# Designing a minibinder for a Marinobacter host attachment protein

The target is the host attachment protein from Marinobacter.

Target sequence: MEKTWIVVADSAHARILATTQRNNVLAEITSLEHEDSRLKEQELVTDKPGRTNDRMGQAQHPMEEPDYRAQEQKAFASNIVETLEEGRQQGRFDHLALVAAPDFLGLLRQSLSKPLSRMVSESVDKNLVDKDEETIRRQVFH

Starting binder sequence: MKKKTEYVAKTLEQLDVNLDDMIETLKGIERRGFILTYLKVKLEYENKDGKPKWTLTVDTEWEEKQ

The predicted pose of the binder on its target:
């Protein structure tokens, strides 16, 4: 009997729902919330662009700005992937569906290991985190 | 190692999925080389205002196989 896990996520919350071929019902089996980025908030904001140590007499170098939002999203995507990898190693699913808005969906796909990527059978590029299980099921399985 | 898991279901069909996941999780941990040393499973049911709810709570303890 094949089992499917469905990850429904945005940058702050993830829900993992499961179903089997035995019935056509989704049930949430776990959820994750993005950790508070206290380190990012507690760090000094000294790396503002244009406040760098550039001195007069040089062509202004483009500076890569720290993108704290992108770093936090990547960290959360990594946490989601860790949960998926644990489930894979435990044999808890045969198929994986990803549901997230386009930007975060892309980040999730980039964060997956090769074994996890091969298990992805469906993707939905919508943020459905706040939707009930029936709505999610209809969007994933048509 | 200690692990606590809680599932909430609104229908018997969802509870079926949750129970299946519980068993598959126990099997998966065992396959990874752990020995189950304690298991407590609690299933509570209530129906307030016509809204059924099952709460499945699973507490386990494991030891690593040498």
């Amino acid at each position: 009997m094949e089992k499917t896990w469905i990850v429904v996520a945005d940058s702050a919350h993830a829900r993992i729902l499961a179903t089997t071929q035995r019935n056509n019902v989704l049930a949430e089996i776990t959820s994750l919330e993005h950790e508070d980025s206290r380190l990012k908030e507690q760090e000094l904001v000294t790396d503002k662009p244009g406040r760098t140590n550039d001195r007069m007499g040089q062509a202004q170098h483009p500076m890569e700005e720290p993108d704290y939002r992108a770093q936090e999203q990547k960290a959360f995507a990594s946490n989601i992937v860790e949960t998926l990898e644990e489930g894979r190693q435990q044999g808890r699913f045969d198929h994986l569906a990803l549901v997230a808005a386009p930007d975060f969906l892309g980040l999730l796909r980039q964060s997956l290991s090769k074994p996890l990527s091969r298990m992805v059978s469906e993707s939905v590029d919508k943020n459905l985190v706040d939707k009930d299980e029936e709505t999610i099921r209809r969007q994933v399985f048509h | 190692m200690k692990k606590k898991t809680e599932y909430v279901a609104k229908t018997l069909e969802q509870l079926d999925v949750n129970l299946d996941d519980m068993i598959e999780t126990l099997k998966g941990i065992e396959r990874r080389g752990f020995i189950l040393t304690y298991l407590k499973v609690k299933l509570e049911y209530e129906n307030k205002d016509g809204k059924p709810k099952w709460t499945l709570t699973v507490d386990t303890e494991w030891e690593e196989k040498q």

All structures and outcomes described here are computational predictions, not experimental measurements.

## 1. Q14M

The starting binder is the first template, the design that each variant is built on and compared with. Its helix residue Q14 hydrogen-bonds to the backbone of target L26 and rests against target A27. Is the Q14M variant worse at binding than the template?

Result: Yes, it is predicted to be far worse, and no reliable binding pose emerges. Methionine is similar in length to glutamine but lacks its amide, so the lost backbone hydrogen bond is the likely cause. Q14 stays.

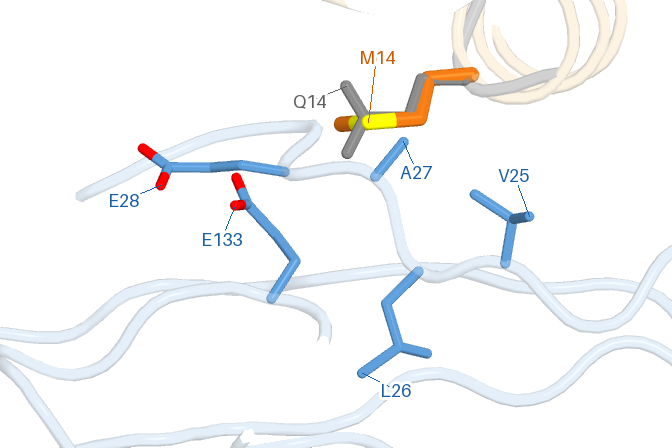
Q14M laid onto the template's pose, with the old side chain in gray, the new one in orange, and target V25, L26, A27, E28 and E133 in blue. Only one of the repeated predictions is pictured each time, with dashes for its possible hydrogen bonds; a bond that most other predictions lack is treated as absent in the text.

## 2. R32Q

Farther along the binder's helix, R32 forms a hydrogen bond with target Q89. Is R32Q an upgrade?

Result: Yes, a large predicted upgrade. Q32 only grazes target Q89 and Q90 in this model, so its contacts do not explain the gain. Shedding arginine's bulk or positive charge may let the helix settle more comfortably. This variant becomes the template.

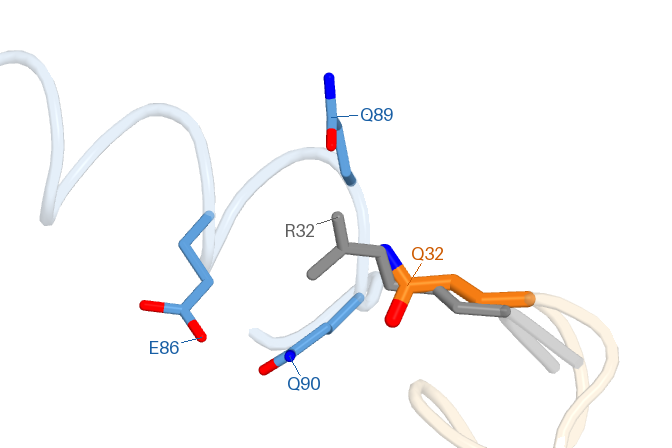
R32Q beside target E86, Q89 and Q90.

## 3. D21V

D21, in the binder's helix, lies against target I29 and makes a salt bridge with target R92. Does D21V reduce the binder's affinity?

Result: Yes, predicted affinity drops sharply, and the binder can no longer be placed with confidence. Valine might suit a neighboring isoleucine, but it cannot pair with arginine's charge, which probably contributes to the loss. The template keeps D21.

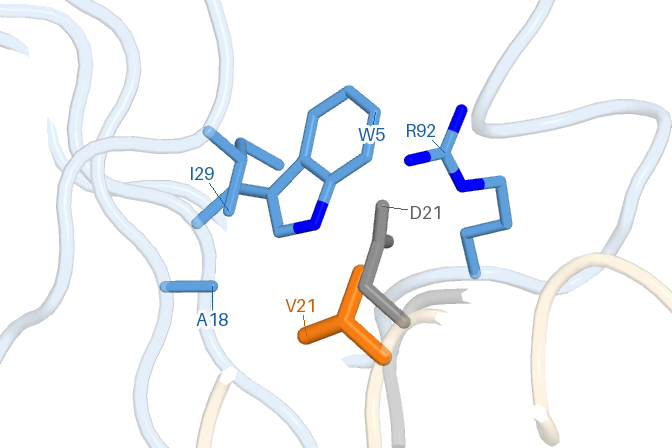
D21V with target W5, A18, I29 and R92.

## 4. D20I

The adjacent helix residue, D20, also makes a salt bridge, in this case with target R22. Is D20I expected to enhance or reduce affinity?

Result: It is expected to enhance it. I20 gives up the salt bridge and nestles against target T20. Charge pairs exposed to water often contribute little, and a nonpolar contact with threonine may be worth more here. D20I joins R32Q in the template.

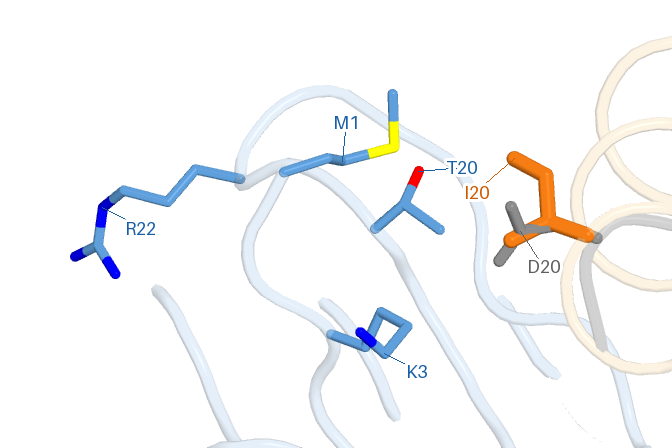
D20I near target M1, K3, T20 and R22.

## 5. G28N

G28 has no side chain, and the binder's helix just brushes target Q90 at this point. Is G28N worth making?

Result: Probably not; binding is predicted to fall steeply. The variant has no dependable pose to inspect. One possibility is that glycine lets the helix approach the target closely, leaving no room for asparagine. G28 is retained.

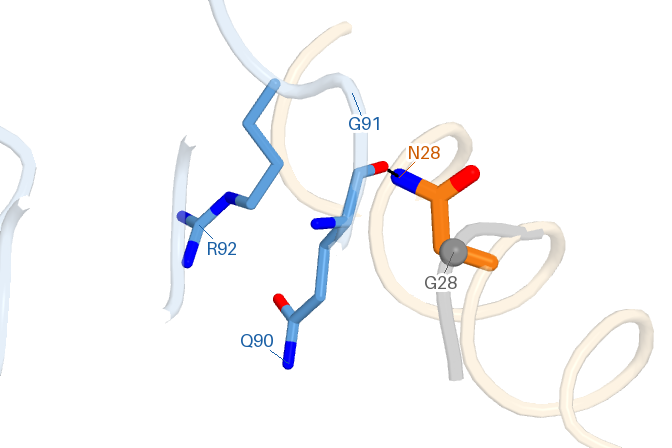
G28N alongside target Q90, G91 and R92.

## 6. D21I

D21I puts a larger, nonpolar side chain in place of the helix aspartate that touches target I29 and pairs with target R92. Is this variant worse at binding than the template?

Result: Yes, it is computed to be much worse. I21 contacts target K3 and A18 instead, and binder V17 picks up a contact with target N23. These apparently cannot make up for the lost salt bridge and the fit against I29, so the mutation is dropped.

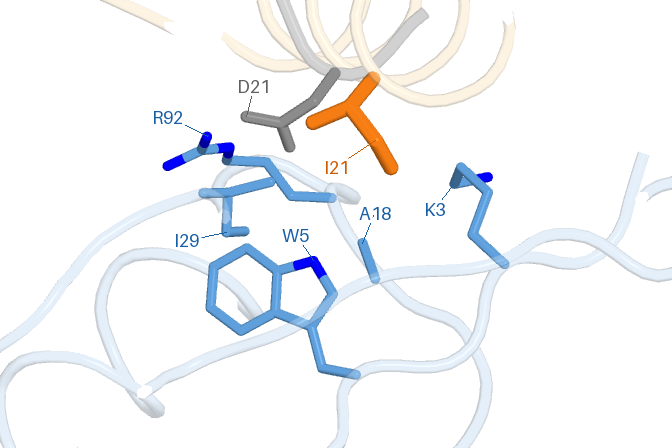
D21I among target K3, W5, A18, I29 and R92.

## 7. T25E

One helical turn beyond D21, binder T25 leans on target R92 and hydrogen-bonds to it. Is T25E an upgrade?

Result: No, the prediction is more of a sidegrade. E25 still lies against R92 and now forms a salt bridge with it. The new charge pair seems to be an even trade for the hydrogen bond, perhaps because binder D21 already offers that arginine a negative charge. T25 stays.

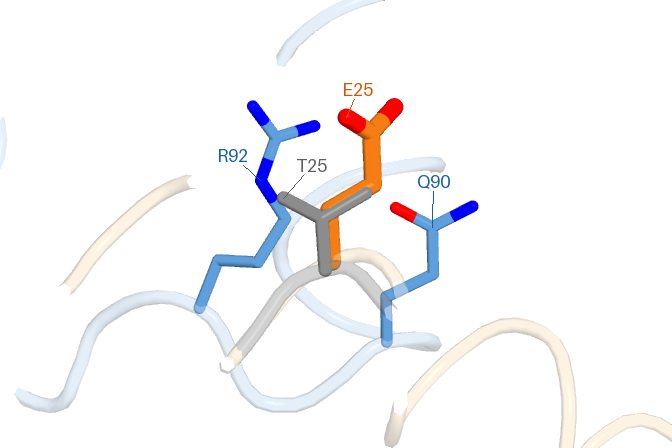
T25E next to target Q90 and R92.

## 8. I20H

In the template's helix, I20 sits against target T20. Does I20H, which introduces a polar ring, reduce affinity?

Result: Yes, modelled affinity decreases. H20 keeps the contact with T20 and also reaches target M1 and K3, so touching more residues is no guarantee of improvement. Isoleucine outperforms both histidine and aspartate, which suggests that this spot prefers a nonpolar side chain. I20 remains.

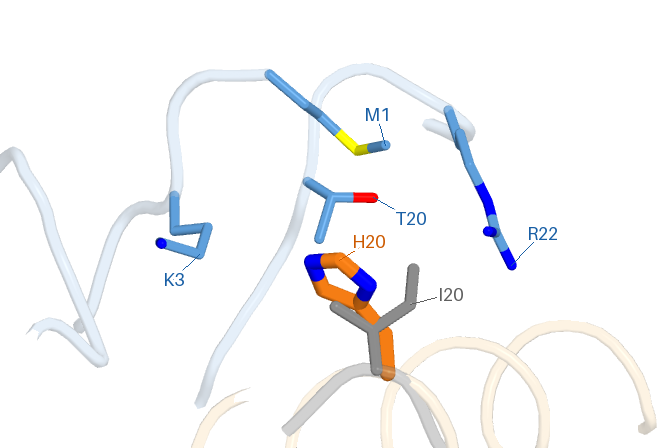
I20H with target M1, K3, T20 and R22.

## 9. Q32E

In the model of the current template, helix residue Q32 hydrogen-bonds to target Q90. Is Q32E expected to enhance or reduce affinity?

Result: It is expected to do neither. E32 makes only glancing contact with target Q89 and Q90, so the hydrogen bond appears dispensable. Glutamate has nearly the same shape as glutamine, which may be what counts. The template keeps Q32.

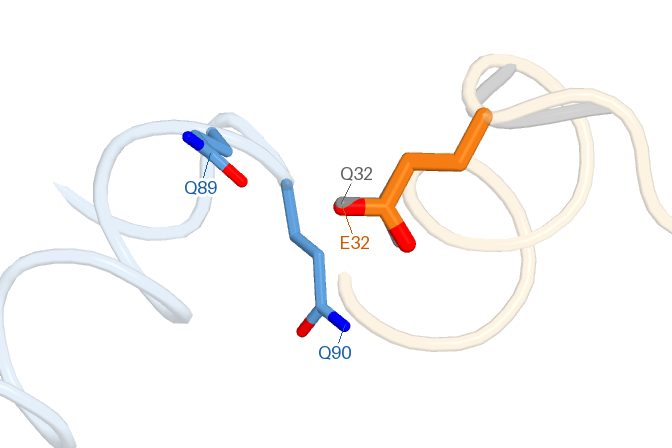
Q32E beside target Q89 and Q90.

## 10. D21E

Binder D21 contacts target I29 and forms a salt bridge with target R92. D21E keeps the charge and lengthens the side chain by one carbon. Is it worth making?

Result: Probably not; a large fall in binding is predicted, and no convincing pose is found. Charge alone is apparently not enough. Together with the valine and isoleucine variants, this suggests that the site needs a carboxylate held at aspartate's short reach. D21 is kept.

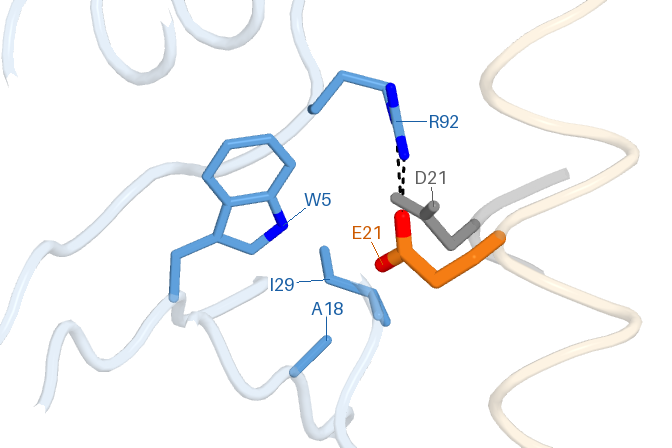
D21E near target W5, A18, I29 and R92.

## 11. E24Q

E24, on the binder's helix, lies along target K3 and forms a salt bridge with it. Is the E24Q variant worse at binding than the template?

Result: No, it is predicted to be about equivalent. Q24 preserves the contact with K3 without the charge pairing, implying that this salt bridge adds little. The template is unchanged.

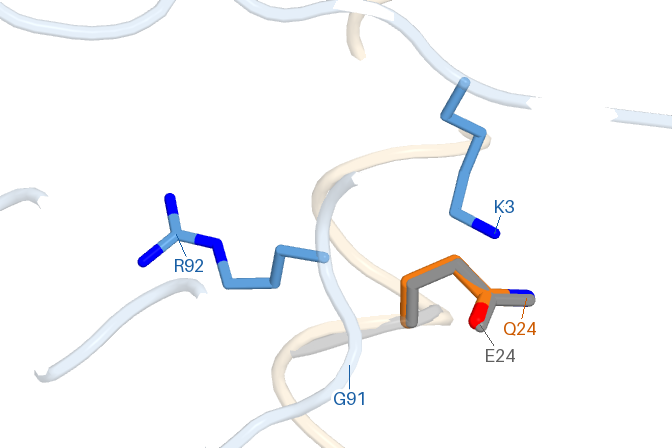
E24Q with target K3, G91 and R92.

## 12. E6I

E6 belongs to the binder's first strand and makes only marginal contact with target I29. Is E6I an upgrade?

Result: No, it is modelled as a sidegrade. I6 has no consistent contact with the target, so the added nonpolar surface probably has nothing there to bury itself against. The mutation is not carried forward.

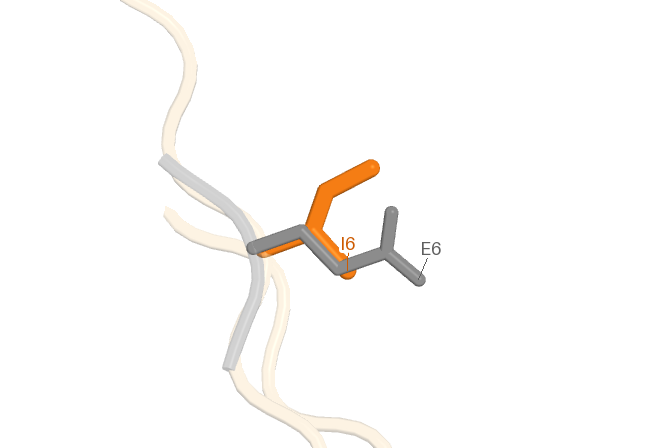
E6I, with no target residue near enough to be drawn.

## 13. Y7L

The next residue on that strand, Y7, rests against target I29. Does Y7L reduce the binder's affinity?

Result: Yes, computed affinity decreases greatly. L7 still touches I29, so a change of partner cannot account for the loss. Tyrosine's broad ring may cover I29 better or help brace the binder's own fold. Y7 stays.

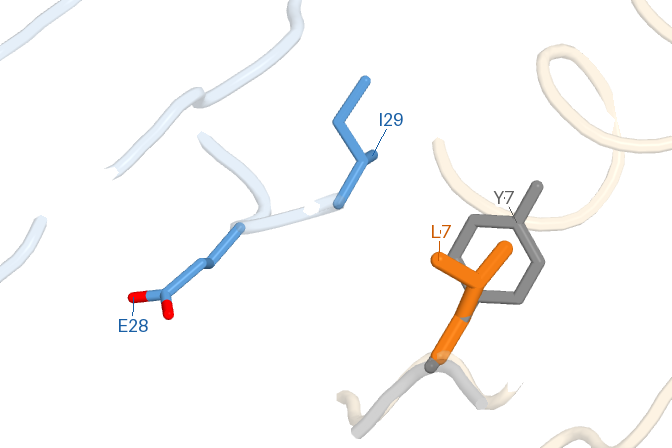
Y7L beside target E28 and I29.

## 14. Q32S

Q32S shortens the helix side chain that hydrogen-bonds to target Q90, while keeping it polar. Is the mutation expected to enhance or reduce affinity?

Result: It is expected to reduce it severely. S32 makes no lasting contact with the target. Because glutamate is tolerated without the hydrogen bond, losing that bond is unlikely to be the whole explanation. A medium length may fit best, with serine too short and arginine too long. Q32 is retained.

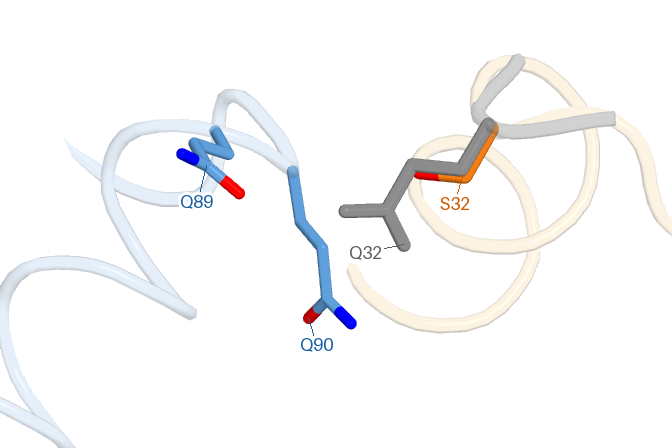
Q32S near target Q89 and Q90.

## 15. V8N

V8, on the binder's first strand, only skims target E28. V8N replaces it with a polar amide. Is that worth doing?

Result: Not for binding; no real change is expected. N8 skims E28 much as valine does, suggesting that the position is too peripheral for this swap to matter. The template keeps V8.

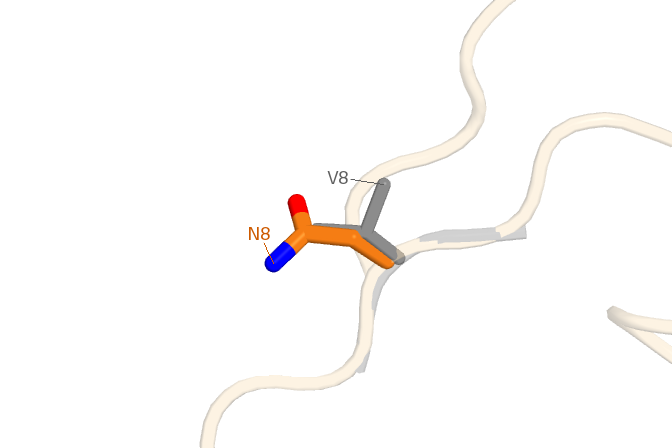
V8N, with no target residue close enough to appear.

## 16. E13W

Early in the binder's helix, E13 lies against target V25. Is the E13W variant worse at binding than the template?

Result: Yes, it is predicted to be worse. W13 retains the V25 contact and adds one with target N23, so the contacts offer no clear explanation. A bulky aromatic ring may fit poorly against this target loop, where glutamate can flex and stay hydrated. E13 remains.

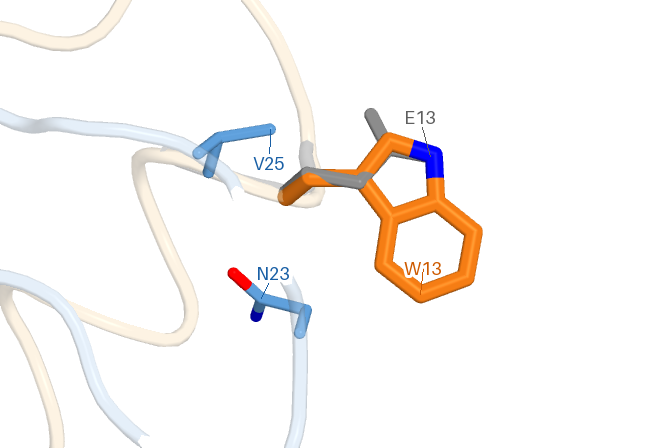
E13W alongside target N23 and V25.

## 17. E24S

Helix residue E24 still rests on target K3 and pairs with its charge. Is E24S, which makes the side chain both short and neutral, an upgrade?

Result: Yes, a predicted upgrade. S24 leaves K3 and sits against target R92. Since neutral glutamine makes no appreciable difference, the gain probably comes from serine's small size, which may allow a closer fit around R92. This variant becomes the template.

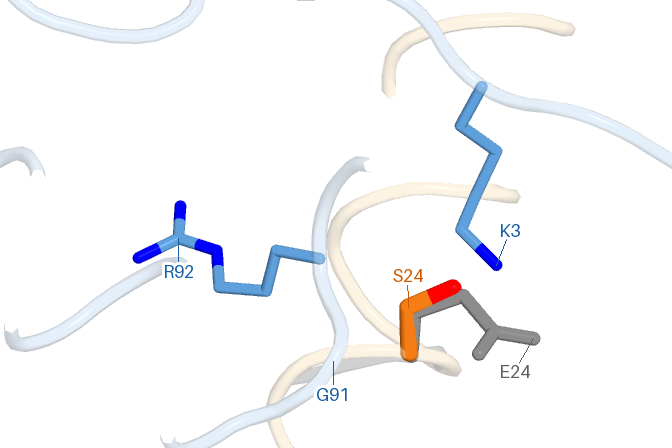
E24S with target K3, G91 and R92.

## The final design

The best design overall is D20I/E24S/R32Q. It has a confidently modelled interface and is predicted to bind far better than the starting binder.

Final sequence: MKKKTEYVAKTLEQLDVNLIDMISTLKGIERQGFILTYLKVKLEYENKDGKPKWTLTVDTEWEEKQ

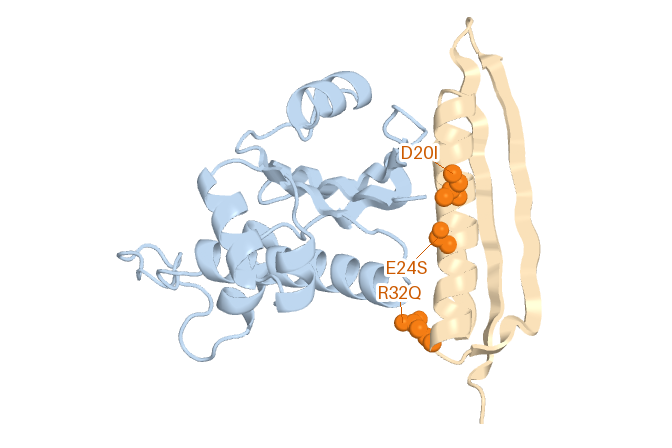
The whole final complex, with the target in pale blue, the binder in pale orange and the D20I/E24S/R32Q side chains as orange spheres.

## What this target wants from a binder

The predictions favor a helix with well-placed polar anchors, supported by a strand. Binder position 21 calls for aspartate, which pairs with target R92 beside target I29. Position 14 favors glutamine, whose amide bonds to the backbone of target L26. On the strand, position 7 favors tyrosine over leucine against I29.

Around these anchors, the models prefer nonpolar isoleucine at binder position 20 against target T20, a small serine at 24 against target R92, and glycine at 28. Position 25 accepts threonine or glutamate as another partner for R92. Position 32 does best with medium-length glutamine or glutamate, although it is not among the final model's clear contacts.

The final model also has salt bridges from binder K3 to target E86 and from binder K10 to target E133, though binder K3 lies near the like charge of target R92. Binder D16 hydrogen-bonds to target N23, binder R31 bonds to the backbone of target Q90, and binder V17 sits against target A18, N23 and A27. No variant alters these binder residues, so their importance is untested.

The predictions argue against replacing binder D21 even with glutamate, removing the amide at 14, or introducing leucine at 7, tryptophan at 13, histidine at 20, asparagine at 28, or arginine or serine at 32. They favor judging each salt bridge by its setting: those at binder positions 20 and 24 can be traded away for a predicted gain, while every tested replacement of D21 brings a large predicted loss.